Reshaping a nanobody against a helix-turn-helix protein

The surface our nanobody covers is a patch of helices and adjoining loops on a helix-turn-helix domain-containing protein from Pseudomonadota. It mixes exposed glycines and hydrophobic side chains with polar groups.

Target: MKIRLHRPEDLGPLVRATRKQQGMRQDYAAEGIGVSENFLAKVERGGGTVQWEKLFTVLTELGLHVVIDVPDAVMASVESKTGTKLRRRQPYKSRTHGIDT

Starting nanobody: QVQLQESGGGLVQAGGSLRLSCAASGTISSILRSGWYRQAPGKEREFVATIFLSGRIAYADSVKGRFTISRDNAKNTVYLQMNSLKPEDTAVYYCAVLMIDRGEIAYVKYYWGQGTQVTVSS

Every structure and outcome here is computed, with binding judged from predicted interfaces rather than measured. Numbering runs sequentially along each chain, without an antibody scheme.

At the outset, the binder's framework covers target Q22, G23, M24 and Y28, CDR2 lies over target G32 to G34 and E61, and CDR1 and CDR3 both reach target Q22. Each variant is built on the running best and compared with it.

1. We begin with F52T/R56T/L98T. In CDR2, F52 rests on target M24, G32, I33 and E61, and R56 on G32 and G34; L98, in CDR3, only grazes target Q22. The combination is computed to be strongly unfavorable. No reliable pose emerges, perhaps because three short threonines leave too little surface for packing.

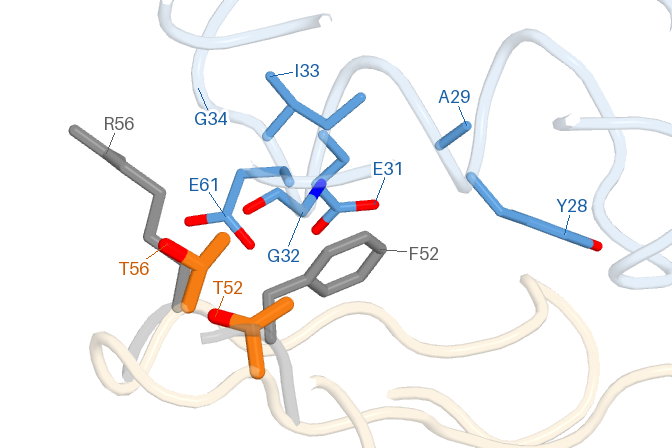
F52T/R56T laid onto the earlier pose near target G32, I33 and G34, with old side chains gray, new ones orange and target residues blue. The close-ups each come from a single predicted structure, whose polar contacts are dashed; the text counts only contacts that most of the models share.

2. F52E/A106N/Y110V replaces that same ring and two CDR3 residues: A106, which has no steady contact, and Y110, which lies against target Q22 and hydrogen-bonds to its backbone. Binding is predicted to weaken sharply, and the pose is again uncertain. A carboxylate may sit poorly beside target M24 and E61, though any of the changes could contribute.

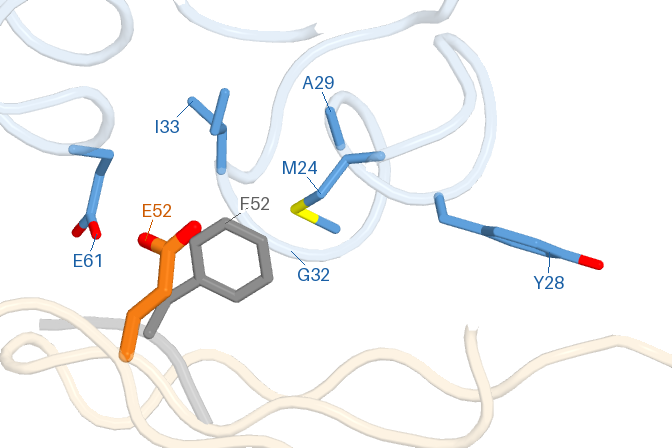
F52E laid onto the earlier pose near target M24, I33 and E61.

3. Now take L98T alone, at the leucine that brushes target Q22. It is computed to be unfavorable, with no dependable pose. So light a contact hardly explains this; leucine may also support CDR3 itself.

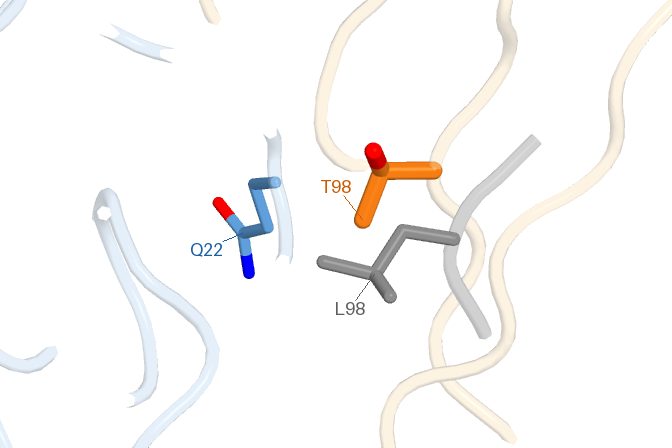
L98T beside target Q22.

4. A58V enlarges a CDR2 alanine resting on target Y28. This is predicted to strengthen binding, and it becomes the running best. Valine reaches both Y28 and E31 of the target, and the pose shifts. The extra packing apparently outweighs losing binder A60's contact with Y28 and binder K64's salt bridge to E31.

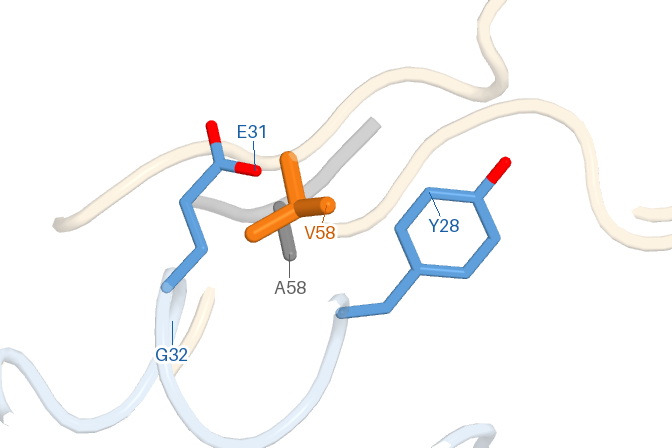
A58V among target Y28, E31 and G32.

5. Next comes R33H/V108S/Y110Q. R33, in CDR1, hydrogen-bonds to target Q22 and the E61 backbone and touches M24; V108 sits on target G63; Y110 holds target Q22. The set is computed to be favorable, and we carry all three forward. Histidine keeps the Q22 bond and M24 contact, glutamine lies against Q22, and serine adds hydrogen bonds to target H65 and the G63 backbone. The pose shifts, bringing binder L98 onto target L62 while binder F52 leaves target I33 and E61. Smaller polar residues may seat better here, but we cannot credit any one.

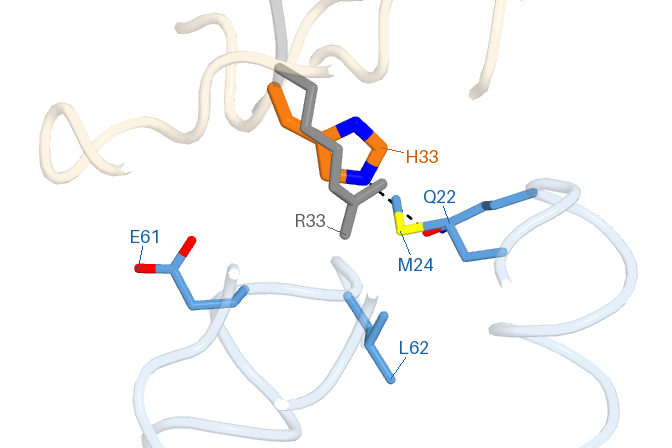
R33H near target Q22, M24 and E61.

6. L98S/E104F/A106G is all within CDR3, where L98 meets target L62, E104 meets target P91, and A106 skims target H65. The variant is predicted to weaken binding greatly. Serine gives up L62, phenylalanine lies against target K2, and glycine makes only glancing contacts. Lost hydrophobic packing and a looser loop are both plausible causes.

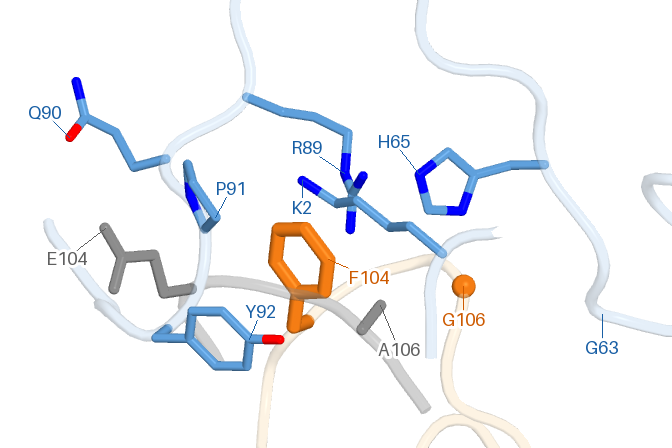
E104F/A106G near target K2, H65 and P91, with the old binder laid onto the new pose.

7. Y107T shortens a CDR3 tyrosine that scarcely reaches target H65. Predicted binding is essentially unchanged, so we keep the running best. Threonine is just as peripheral. Binder A106 settles against H65 while binder S108 loses its hydrogen bond there, suggesting that bond is dispensable.

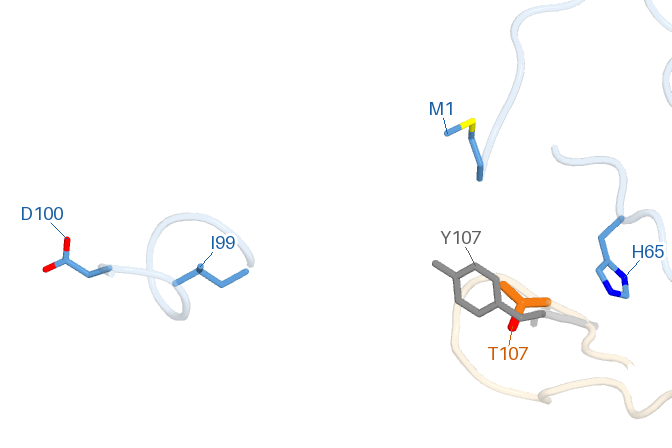
Y107T near target H65.

8. In F52L/G103P/S108A, the old phenylalanine covers target M24 and G32, CDR3's G103 has no steady partner, and S108 bonds to target G63 and H65. Together they are computed to be highly unfavorable. Leucine touches target G32 and E61 but misses M24, alanine touches G63 without hydrogen bonding, and proline finds no partner. Either loss could matter, as could a stiffened loop.

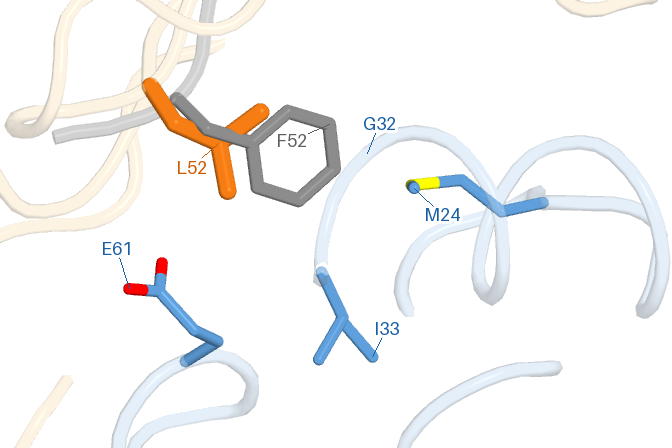
F52L among target M24, G32 and E61.

9. R56M/L98T/Q110N alters the residues lying on target G32 and G34, on L62, and on Q22, respectively. A large weakening of binding is predicted, with no trustworthy pose. L98T was already costly on the starting design, so the other changes remain hard to judge.

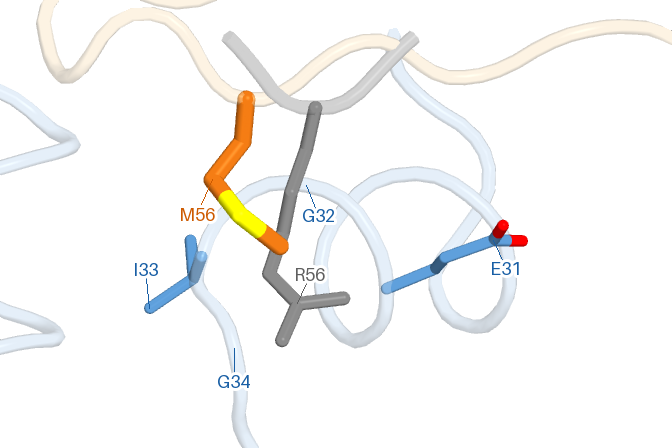
R56M near target G32 and G34.

10. Here is F52L by itself, replacing the ring over target M24 and G32. It is predicted to weaken binding. Leucine retains only G32, and binder L98 slips off target L62. Hydrophobicity alone seems insufficient; a broad ring probably spans this patch better.

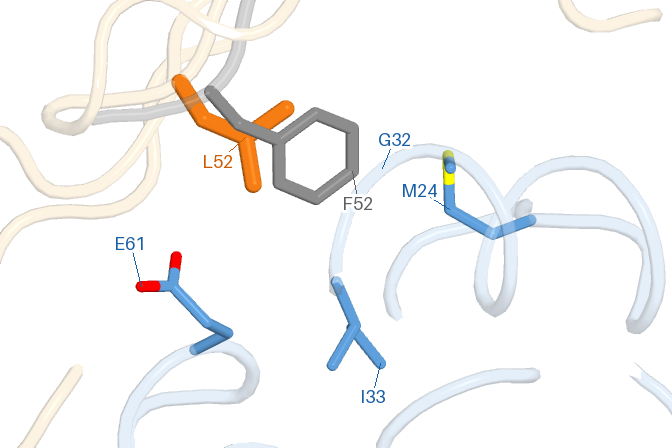
F52L near target M24, G32 and I33.

11. L32F enlarges a CDR1 leucine that lightly touches target T60, E61 and G63. The change is computed to be neutral and is not kept. The ring settles on target G63 and H65, but binder I100 loses H65, so one contact may simply replace another.

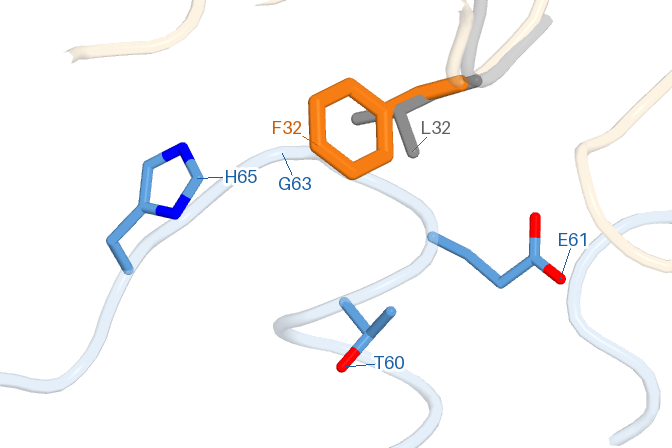
L32F beside target T60, E61, G63 and H65.

12. With R56S/L98Y/E104D, we change the contacts to target G32 and G34, to L62, and to P91. The result is computed to be very unfavorable. Serine hydrogen-bonds to the G32 backbone but loses G34, tyrosine spreads over target Q22, L62 and G63, and aspartate has no steady partner. Binder S108 stops packing against G63, possibly through crowding.

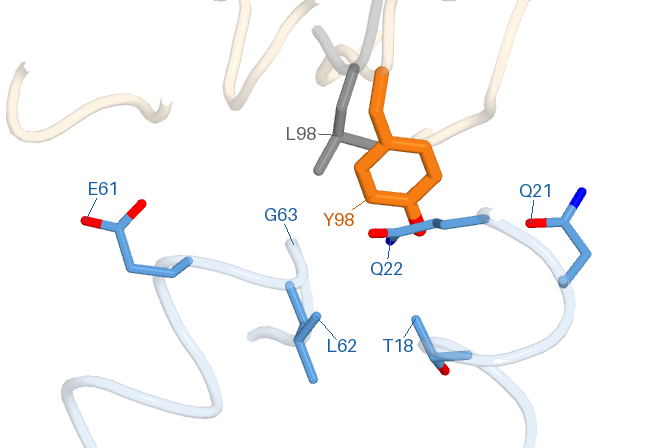
L98Y among target Q22, L62 and G63.

13. L98Y alone isolates the replacement of the leucine on target L62. Binding is predicted to weaken markedly. Tyrosine touches target Q22 and hydrogen-bonds to the L62 backbone, while binder Y37 loses its packing on Q22. With threonine also unfavorable, this position appears to need both leucine's size and its nonpolar character.

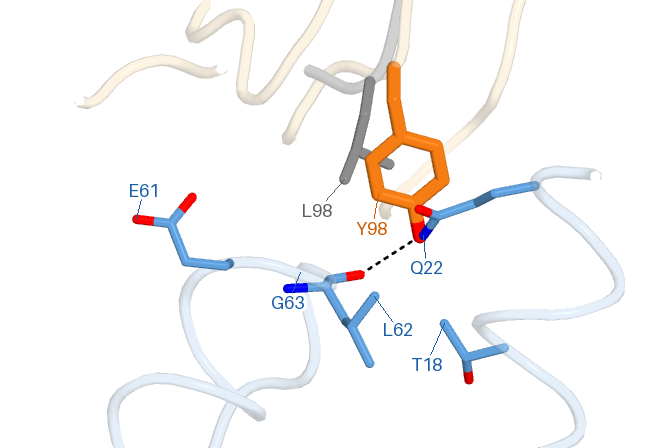
L98Y near target Q22 and L62.

14. F52W puts a larger ring over target M24 and G32. It is predicted to strengthen binding and joins the running best. Tryptophan keeps both contacts and recovers target I33 and E61. Glycine has no side chain, so G32 probably offers a flat seat for a wide aromatic face, which leucine, threonine and glutamate lack.

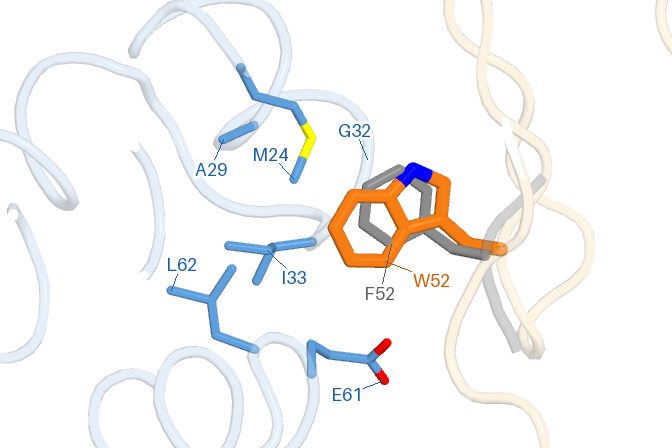
F52W among target M24, G32, I33 and E61.

15. R56W replaces the arginine now stretched along target G32, I33 and G34. This is computed to be unfavorable. Tryptophan trades all three for packing and a backbone hydrogen bond at target E31. A long, flexible side chain may follow this stretch better.

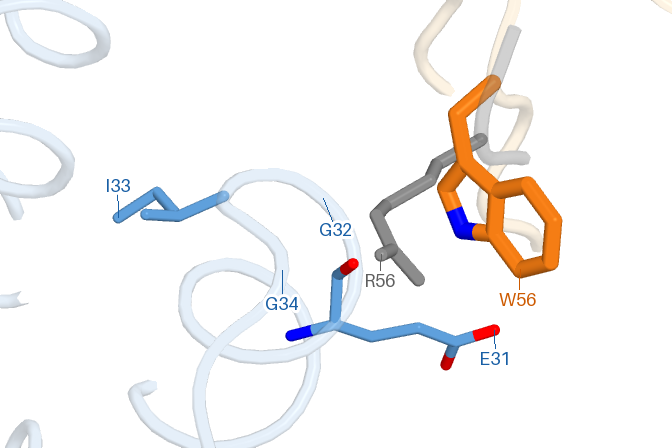
R56W near target E31, G32, I33 and G34.

16. S108T adds a methyl to the serine that touches target G63 and bonds to its backbone. Predicted binding holds level, and serine stays. Threonine preserves both interactions, as we might expect from the shared hydroxyl.

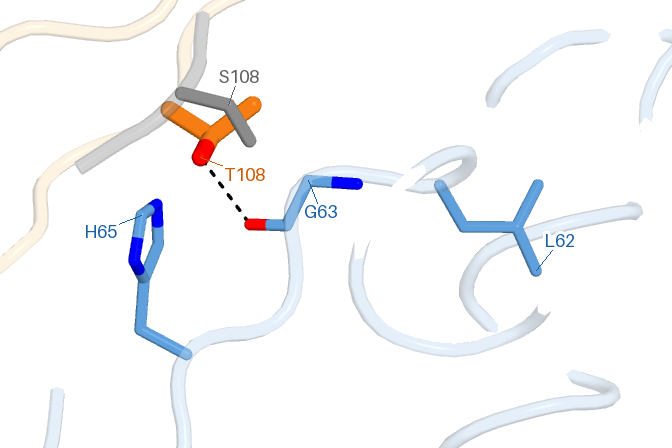
S108T beside target G63.

17. I57R introduces charge at a CDR2 position that just brushes target E31. It is computed to make no real difference and is set aside. Arginine remains equally marginal, forming no salt bridge.

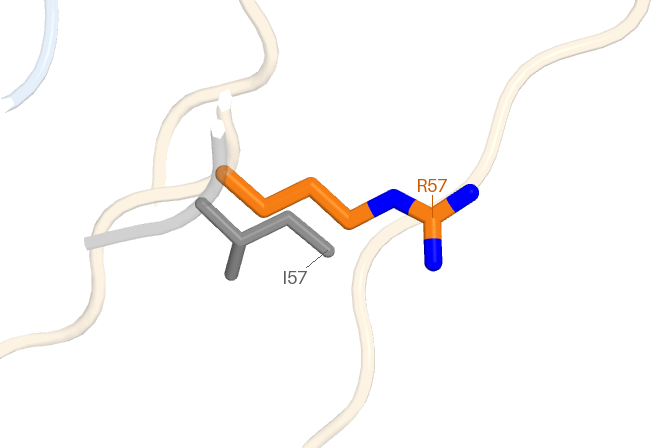
I57R, with no target residue close enough to be drawn.

18. I105K changes a CDR3 isoleucine resting on target K2. The prediction is for similar binding, so isoleucine remains. Lysine has no steady contact, while binder Y107's backbone gains a hydrogen bond to target H65. The K2 contact seems to contribute little.

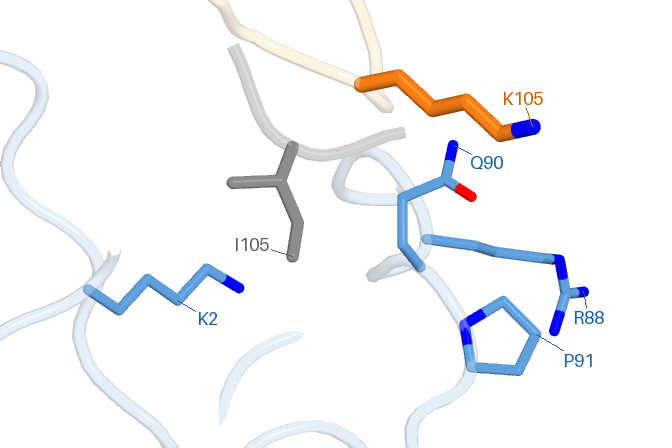
I105K near target K2, R88 and P91.

19. I57V/I100D/Y107D changes light contacts with target E31 and H65 at positions 57 and 107, along with CDR3's I100, which lies against H65. The set is computed to be neutral and is not adopted. D100 hydrogen-bonds to H65 and the other two stay peripheral, suggesting this edge accepts polar or nonpolar partners.

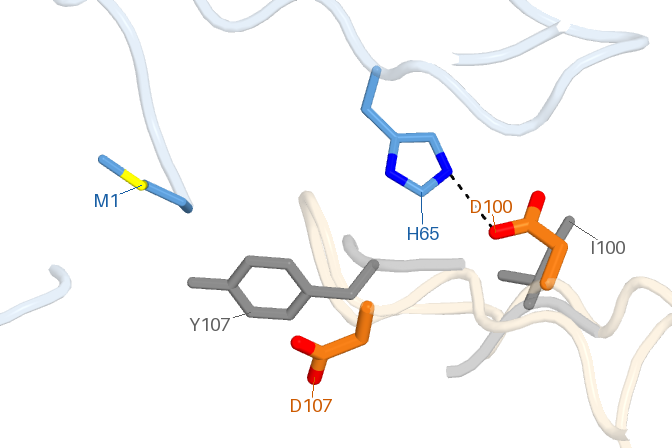
I100D/Y107D near target M1 and H65.

The best design overall is variant 14, carrying R33H/F52W/A58V/V108S/Y110Q. It is predicted to bind far more strongly than the start, though its modelled interface is only moderately confident.

Final nanobody: QVQLQESGGGLVQAGGSLRLSCAASGTISSILHSGWYRQAPGKEREFVATIWLSGRIVYADSVKGRFTISRDNAKNTVYLQMNSLKPEDTAVYYCAVLMIDRGEIAYSKQYWGQGTQVTVSS

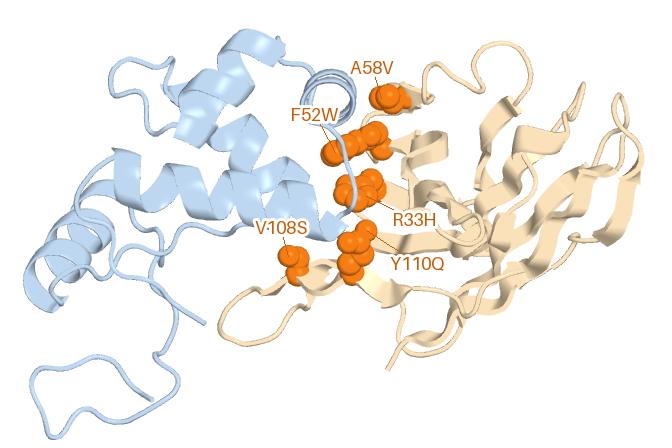
The final complex, with the target pale blue, the binder pale orange and side chains that differ from the start as orange spheres.

So what does this target want? The predictions favor a broad aromatic at binder position 52, ideally tryptophan, over target M24, G32, I33 and E61. Beside it, they favor arginine at 56 along target G32 to G34, and valine at 58 against target Y28 and E31. Leucine at 98 suits the space by target Q22 and L62.

Binder H33, S108 and Q110 are favored as a group, supplying polar partners for target Q22 and the G63 backbone, and threonine serves equally at 108. Framework Y37 and F47 cover target Q22 to M24 and Y28, although neither was varied.

The predictions argue against losing the ring at 52, placing tryptophan at 56, or putting a small polar residue or tyrosine at 98. Binder positions 32, 57, 100, 105 and 107 look tolerant, but the changes tried there bring no computed gain.